Mutating a nanobody against a PRD domain-containing protein

The surface this nanobody covers is a mostly helical patch on a PRD domain-containing protein from Bacillales. The helices offer a mix of hydrophobic and polar side chains, and a loop between them exposes backbone groups that can form hydrogen bonds. All structures and binding effects described here are computed predictions, not experimental findings.

The target sequence is: MDKIELDERLALLQETEVITDKAVTVTVRTFERLARLLAKEDIVQGEMLFTHLSSAITRLERGEEIVGPSPEVLQQVKAAGYSDRTECEIAFIEQQYGNPLPDEEKNYLHLHYATVFQLNEGK

The starting nanobody is: QVQLVESGGGLVQAGGSLRLSCVVSGSASNVIALGWYRQAPGKQRELVAAIISGYMKVYVDSVKGRFTISKDNAKKTVYLQMNSLKPEDTADYFCNLEYYDGEHIEVWGQGTQVTVSS

In silico complex, binder last:
Amino acid sequence: MDKIELDERLALLQETEVITDKAVTVTVRTFERLARLLAKEDIVQGEMLFTHLSSAITRLERGEEIVGPSPEVLQQVKAAGYSDRTECEIAFIEQQYGNPLPDEEKNYLHLHYATVFQLNEGK
Amino acid sequence: QVQLVESGGGLVQAGGSLRLSCVVSGSASNVIALGWYRQAPGKQRELVAAIISGYMKVYVDSVKGRFTISKDNAKKTVYLQMNSLKPEDTADYFCNLEYYDGEHIEVWGQGTQVTVSS
Repeated sequence: MDKIELDERLALLQETEVITDKAVTVTVRTFERLARLLAKEDIVQGEMLFTHLSSAITRLERGEEIVGPSPEVLQQVKAAGYSDRTECEIAFIEQQYGNPLPDEEKNYLHLHYATVFQLNEGK
Repeated sequence: QVQLVESGGGLVQAGGSLRLSCVVSGSASNVIALGWYRQAPGKQRELVAAIISGYMKVYVDSVKGRFTISKDNAKKTVYLQMNSLKPEDTADYFCNLEYYDGEHIEVWGQGTQVTVSS
């Protein structure tokens, strides 16, 4: 996923009110940060991460909750060694959003960020 | 509607091998995890291996180096290659899919029995 693809997807979701204006802003800034950190214009399989993030911010703004991922899956993902880096990205997201994220939302971000770091690192 | 159908279970001697298959029917977007759990009699269901977000493979410690998870996207099938089987691997093996479609959705197969004899 590159910046053009992201902007097109977010604009459609925003126009149809599937996501909020703030969800668009936070997601774009998060994409730009991650693209700089990876030194890549195209984040391989970034669509799942950024689609989920935009939905997560929208849920928070609408007072909606979700069921977190399976604890056993999460435990194995965190054991893969990406947790500290992912917490840095979550801290950035929380700063851009202006409020803490619930644990259930953070846990999904751990899954998605671990996959993105593994797939895009060393290329 | 997504459905999961497992196959490939059976009776095998310790040290032997089996390959489990799970066919995914229907469509799921935003796949979080696709993989295998097992449940021995009188035990809780436990994770064995999974593919996270379509790419990252994870295994519980008890199967690392013996089991390999893989997928064939064209056949919509996930596999569990089980080598160097032990009596402790005797269980029902279940395919599991987690995905997000406005809400968290979890789908289970019916299971396939693996029995490892000494």

Residues are numbered sequentially along each chain, without an antibody numbering scheme. At the start, the binder's first recognition loop, CDR1, meets target Val73 and Tyr108. CDR2 covers target Val77, Leu111, His112 and Thr115, while CDR3 reaches target Arg59 and the loop from Ile66 to Ser70. Each mutant is made from, and compared with, the best design so far, called the parent. All mutations are in the binder.

1. Predicted binding strength for His104Glu seems lower than for the parent. The CDR3 histidine rests on target Val67. Glutamate instead forms a salt bridge with target Arg59, hydrogen-bonds to His52 and touches Ile66 and Tyr108. Meanwhile, binder Ala33 leaves target Val73 and binder Glu98 loses its hydrogen bonds to target Ser70, which may outweigh the new charge pair. The parent stays.

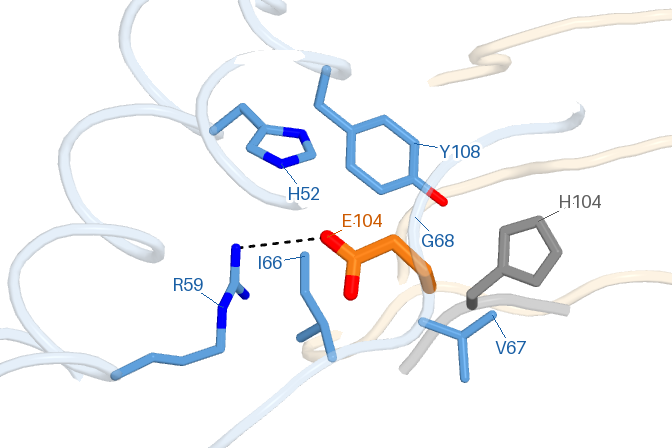
His104Glu, with the old side chain in gray, the new one in orange and target residues, including His52, Arg59, Val67 and Tyr108, in blue. Here and below, any dashes link polar atoms that lie close in one sampled model; the discussion ignores those that don't recur across predictions.

2. In the model, Ala33Tyr + Ile52His + Val58Tyr + Tyr100Asp makes the binder less sticky toward the target. The binder's new Tyr33 reaches the backbone of target Ser70, and its Tyr58 adds target Val77. The new CDR2 histidine trades hydrophobic contact with target Val73 and Val77 for hydrogen bonds to His112 and Thr115, while binder Asp100 only grazes target Arg59. Lost packing may be the cost, but no single mutation can be blamed. The set is dropped.

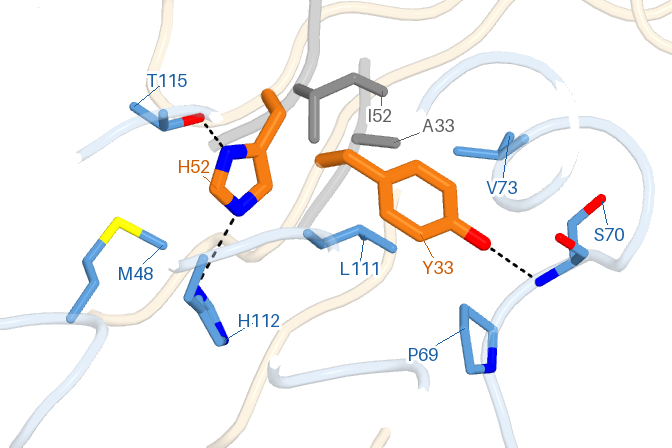
Ile52His and Ala33Tyr beside target Ser70, Val73, Leu111, His112 and Thr115.

3. Modelling Ile32Val suggests essentially unchanged binding. This CDR1 side chain lies against target Tyr108 before and after, so the extra carbon of isoleucine appears unnecessary for that contact. The parent keeps isoleucine.

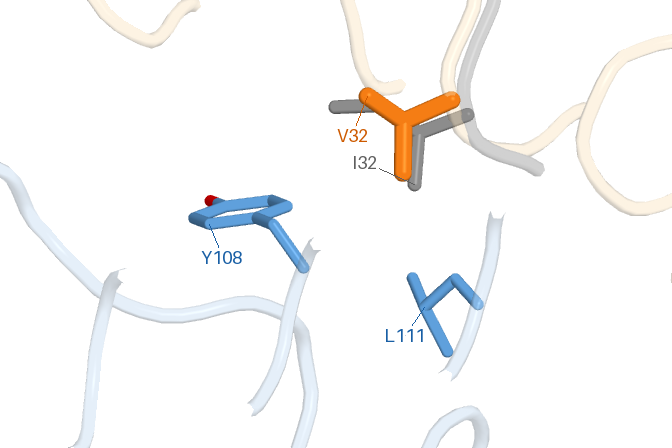
Ile32Val with target Tyr108 and Leu111.

4. Computed binding strength for Tyr59Phe looks about level with the parent. Either ring at this CDR2 position only brushes target Gln76, which probably leaves the hydroxyl with little to do at the interface. The mutation is not kept.

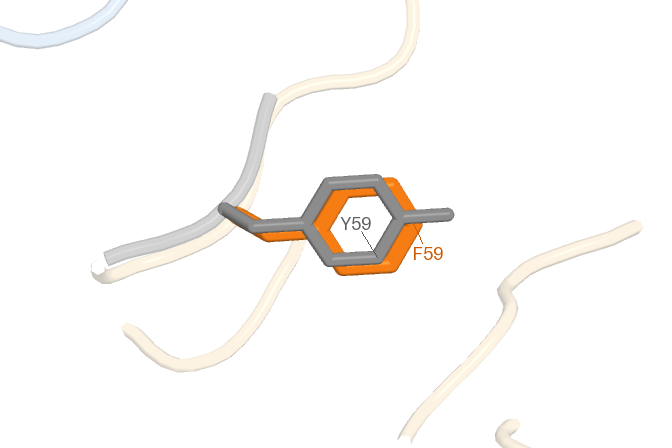
Tyr59Phe, with no target residue near enough to draw.

5. Val31Trp + Ala33Phe + Met56Thr + Val58Asn is predicted to leave the binder far less sticky. In the parent, binder Ala33 touches target Val73, Met56 covers target Ala80 and Ala114, and Val58 meets target Gln76. The mutant cannot be placed reliably, so its contacts are unknown. Added bulk in CDR1 and lost hydrophobic surface in CDR2 are both plausible causes, and the set is discarded.

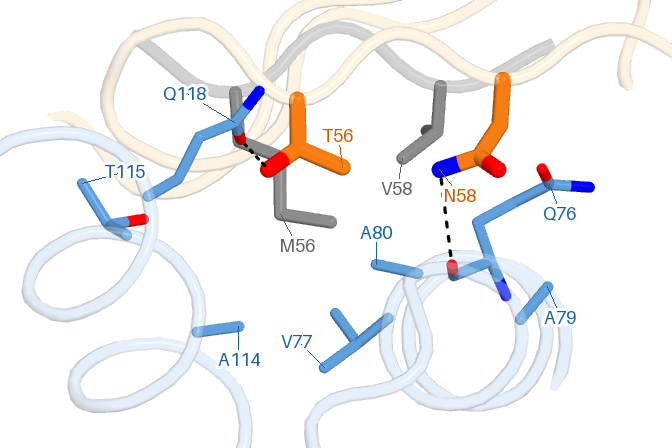
Met56Thr and Val58Asn near target Gln76, Val77, Ala80 and Ala114.

6. Modelling Ile32Arg points to much poorer binding. Isoleucine sets a compact hydrophobic group against target Tyr108, whereas the arginine mutant has no dependable modelled position on the target. Since valine is tolerated here, the likely problem is arginine's length, its charge or both. The parent stands.

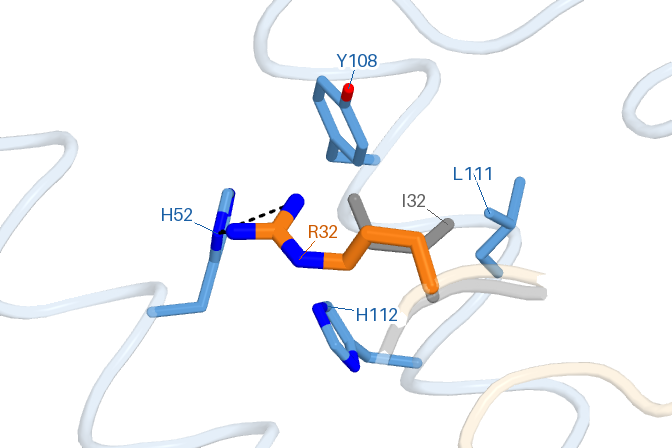
Ile32Arg among target His52, Tyr108, Leu111 and His112.

7. Predicted affinity for Glu98Gln falls below the parent's. The CDR3 glutamate hydrogen-bonds to both the backbone and side chain of target Ser70, while glutamine merely skims Pro69 and Ser70. The residues are similar in size, which suggests that the charged carboxylate is the better hydrogen-bond acceptor here. Glutamate stays.

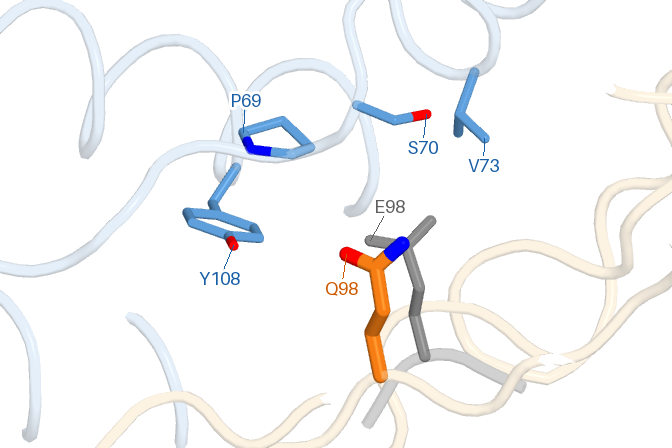
Glu98Gln with target Pro69, Ser70, Val73 and Tyr108.

8. In the model, Glu106Asp leaves the binder about as sticky as before. The shorter CDR3 side chain no longer reaches target Ser70, and binder Glu98 also loses a hydrogen bond to that serine. Binder Tyr37, in the framework, gains one there and may compensate. The mutation is not adopted.

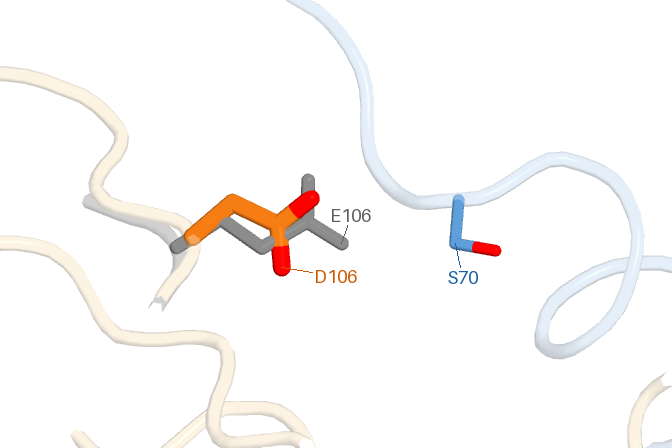
Glu106Asp and target Ser70.

9. Calculations on Tyr100Asn suggest little change in binding. The CDR3 tyrosine hydrogen-bonds to target Arg59 and leans on Arg59 and Ile66, while asparagine makes only glancing contact with Ile66. The contacts do not explain why this loss costs so little. The parent keeps tyrosine.

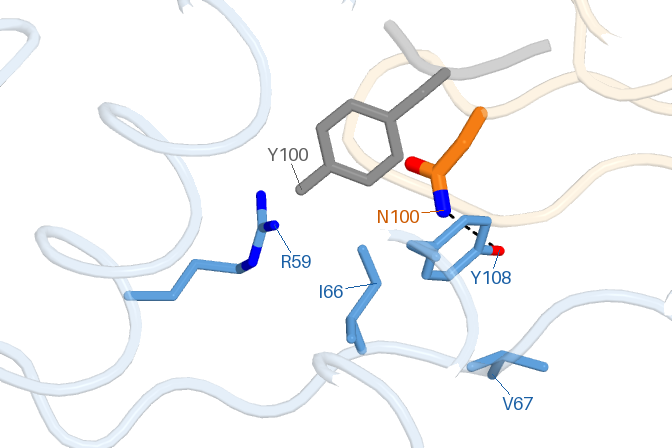
Tyr100Asn beside target Arg59, Ile66, Val67 and Tyr108.

10. Expected binding strength for Val31Ser is roughly level with the parent. Both side chains at this CDR1 position hardly reach target Met48, so the switch from hydrophobic to polar probably has little to disturb. Valine remains.

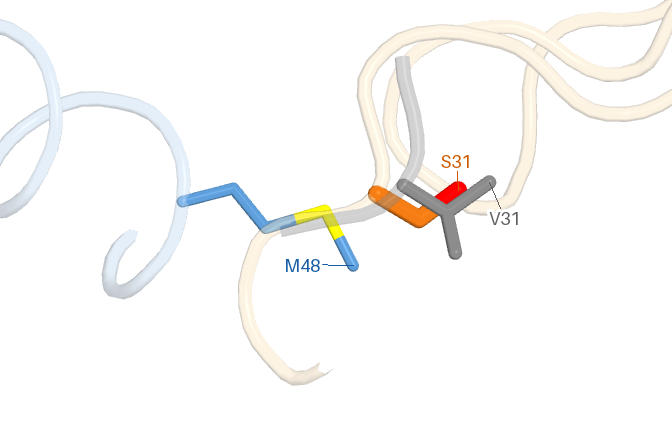
Val31Ser and target Met48.

11. Ala33Val is predicted to make the binder stickier. This CDR1 position still touches target Val73, and valine's extra methyl groups plausibly fit that hydrophobic spot more snugly. Binder Ile32 also gains contact with target His112, and the backbone of binder Leu47 hydrogen-bonds to target Glu72. At target Ser70, binder Tyr37 takes over from Glu98. This mutant becomes the parent.

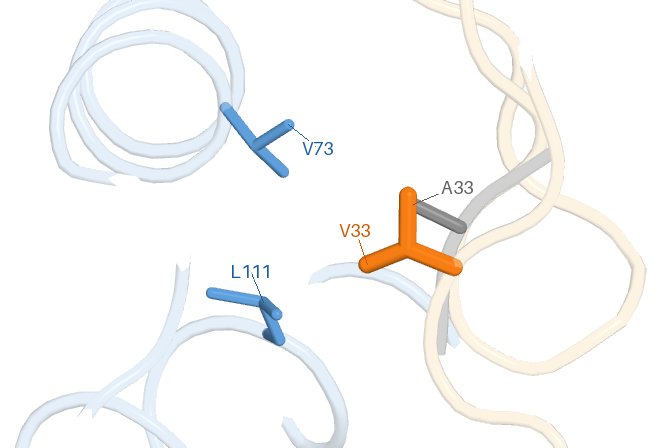
Ala33Val with target Val73 and Leu111.

12. Modelling Tyr55Ala suggests better binding. In the current parent, the CDR2 tyrosine lies on target Leu119, whereas alanine sits against target Gln45. Removing the large ring may let the loop settle more comfortably, although the contacts alone do not account for the gain. The mutation is carried forward with Ala33Val.

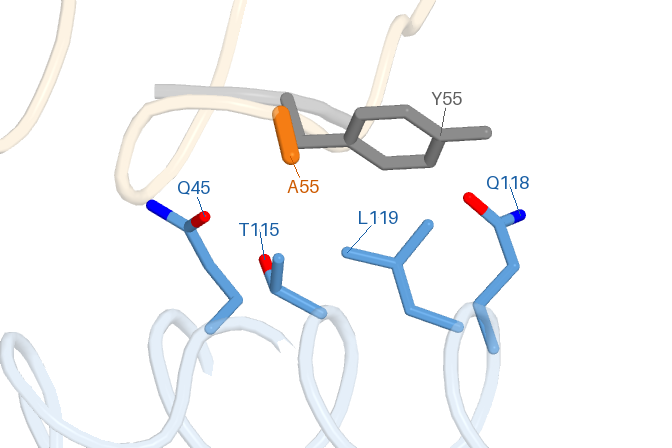
Tyr55Ala near target Gln45, Thr115, Gln118 and Leu119.

13. Computed binding strength for Gly54Leu is lower than for the parent. The CDR2 glycine lightly touches target Gln45, and leucine finds no lasting partner. Nearby, binder Ile52 loses contact with target Val73 and its backbone hydrogen bond to Thr115, while binder Ser53 shifts its packing from target His112 to Met48. Glycine may allow a loop shape that leucine disfavors, and it stays.

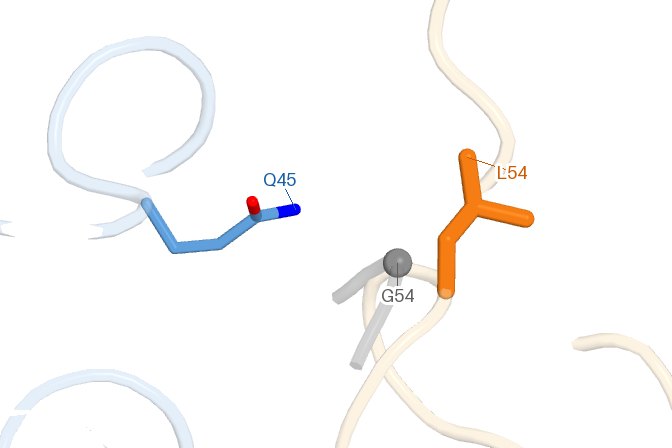
Gly54Leu and target Gln45.

14. In the model, Tyr100Phe makes the binder neither noticeably more nor less sticky. Phenylalanine keeps the contact with target Ile66 but gives up target Arg59, including the hydrogen bond. As with asparagine earlier, that bond appears dispensable. The parent is unchanged.

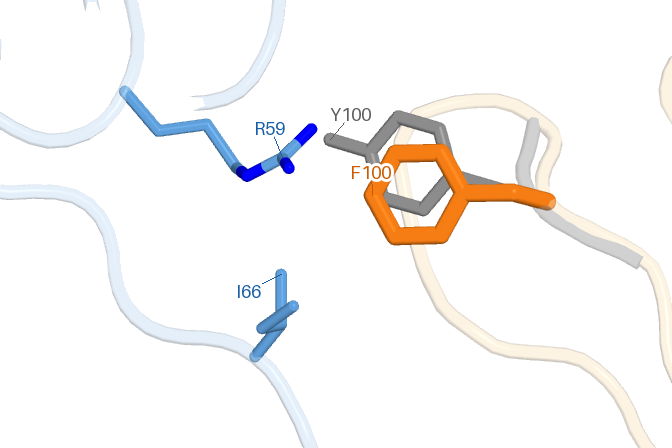
Tyr100Phe with target Arg59 and Ile66.

15. Calculations on Val31Tyr indicate much the same binding. Even a large ring only grazes target Met48, as valine does. Together with the serine mutant, this suggests that binder position 31 lies at the rim of the interface. The mutation is left behind.

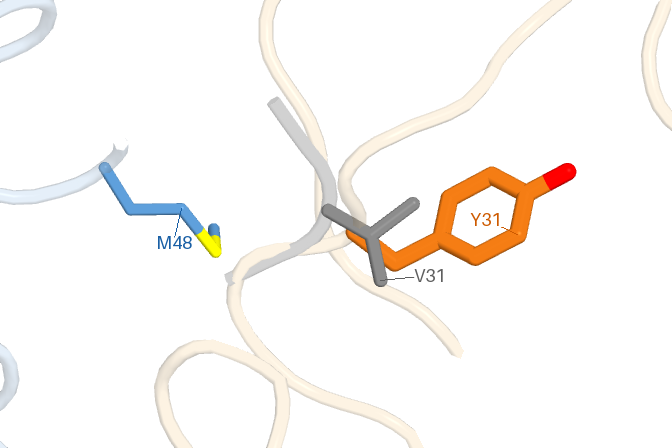
Val31Tyr and target Met48.

16. Predicted binding strength for Ile32Val + Leu34Met + Tyr99Leu + Ile105Pro is higher than for the parent. In CDR1, Val32 lies against target Tyr108 and His112, while position 34 still has no stable contact. In CDR3, previously unengaged positions join in: the Leu99 backbone hydrogen-bonds to target Tyr108, and Pro105 rests on target Val67. Binder Glu98 regains a hydrogen bond to target Ser70, and binder Tyr100 reaches target His52 and Ala56. A reseated CDR3 is a reasonable explanation, especially as Ile32Val alone is neutral in the starting design, but no single mutation can claim the credit. All four enter the parent.

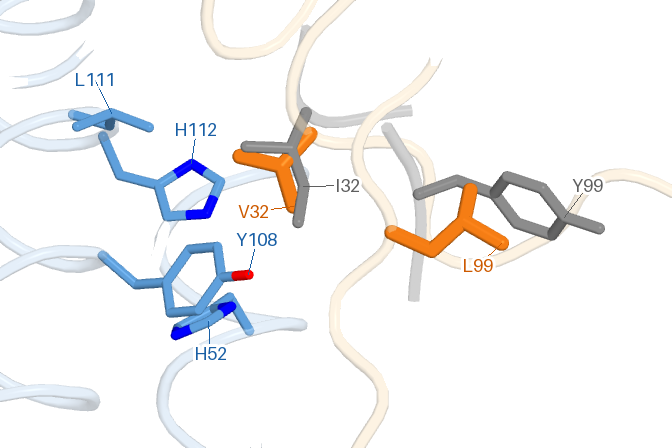
Ile32Val and Tyr99Leu among target His52, Tyr108, Leu111 and His112.

17. Val31Leu + Val33Lys + Ile52Gln + Ala55Pro is expected to make the binder far less sticky. No trustworthy arrangement of the complex emerges, so only the old contacts offer clues. Binder Val33 and Ile52 face target Val73, Val77 and Leu111, a hydrophobic surface probably ill suited to lysine and glutamine. Proline could also strain CDR2 near target Gln45. These effects cannot be separated, and the set is rejected.

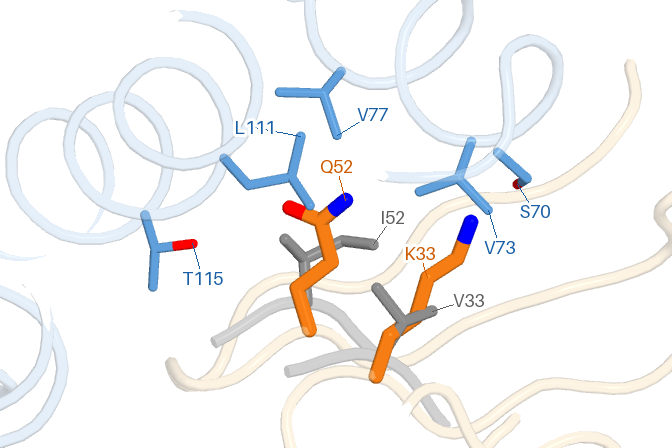
Ile52Gln and Val33Lys laid onto the parent's pose, with target Ser70, Val73, Val77, Leu111 and Thr115.

18. Modelling Asp101Gly suggests roughly unchanged binding. The CDR3 aspartate forms a backbone-to-backbone hydrogen bond with target Val67, while glycine only brushes target Arg59 and Ile66. Binder Leu99 also loses its hydrogen bond to target Tyr108. The contacts leave this tolerance unexplained, and the parent keeps aspartate.

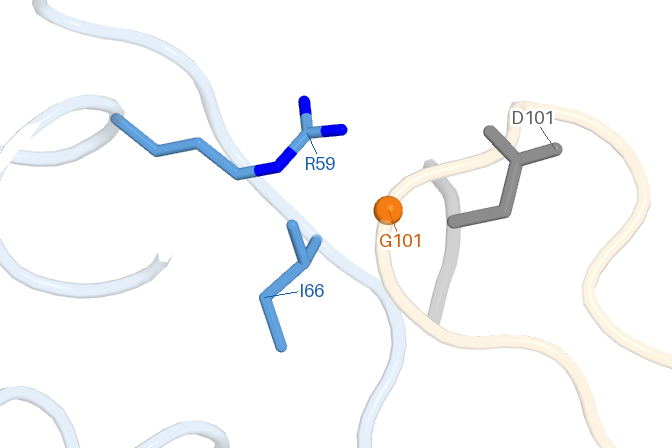
Asp101Gly beside target Arg59 and Ile66.

The best design overall is mutant 16, which carries Ile32Val + Ala33Val + Leu34Met + Tyr55Ala + Tyr99Leu + Ile105Pro. It is predicted to bind far better than the starting nanobody, and its interface is modelled with confidence.

Its sequence is: QVQLVESGGGLVQAGGSLRLSCVVSGSASNVVVMGWYRQAPGKQRELVAAIISGAMKVYVDSVKGRFTISKDNAKKTVYLQMNSLKPEDTADYFCNLELYDGEHPEVWGQGTQVTVSS

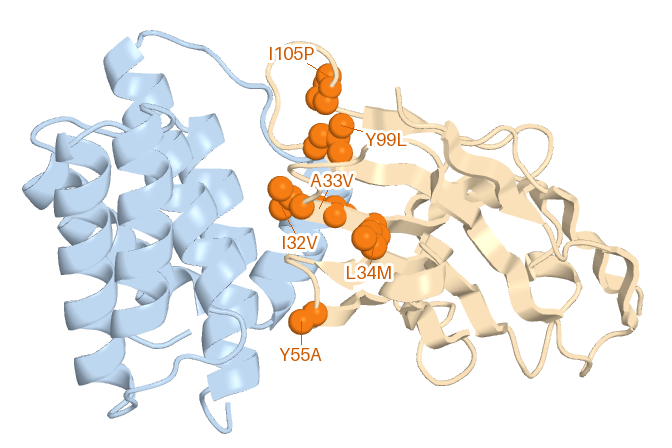
The whole final complex, with the target in pale blue, the binder in pale orange and side chains that differ from the start as orange spheres.

So what does this target want from a binder? The predictions favor modest hydrophobic side chains against its helices: valine at binder position 33 for target Val73, isoleucine at 52 for target Val77 and Leu111, and valine or isoleucine at 32 for target Tyr108. In CDR2 they favor small residues, Gly54 and Ala55, next to the Ser53 that hydrogen-bonds to target His112.

Along the target's loop, the predictions prefer glutamate to glutamine at binder position 98, opposite target Ser70, although Ala33Val improves the design while losing that pairing. They also favor binder Leu99 and Pro105, tested only together with Val32 and Met34. Binder positions 31, 59, 100, 101 and 106 tolerate the single mutations tried, even where a hydrogen bond disappears.

The changes to avoid, according to the predictions, are arginine at binder position 32, leucine at 54, glutamine at 98 and glutamate at 104. Aromatic or charged residues at 33 and polar ones at 52 also look risky, though they appear only in combined mutants. A new salt bridge or hydrogen bond is worth little here if it unsettles the rest of the interface.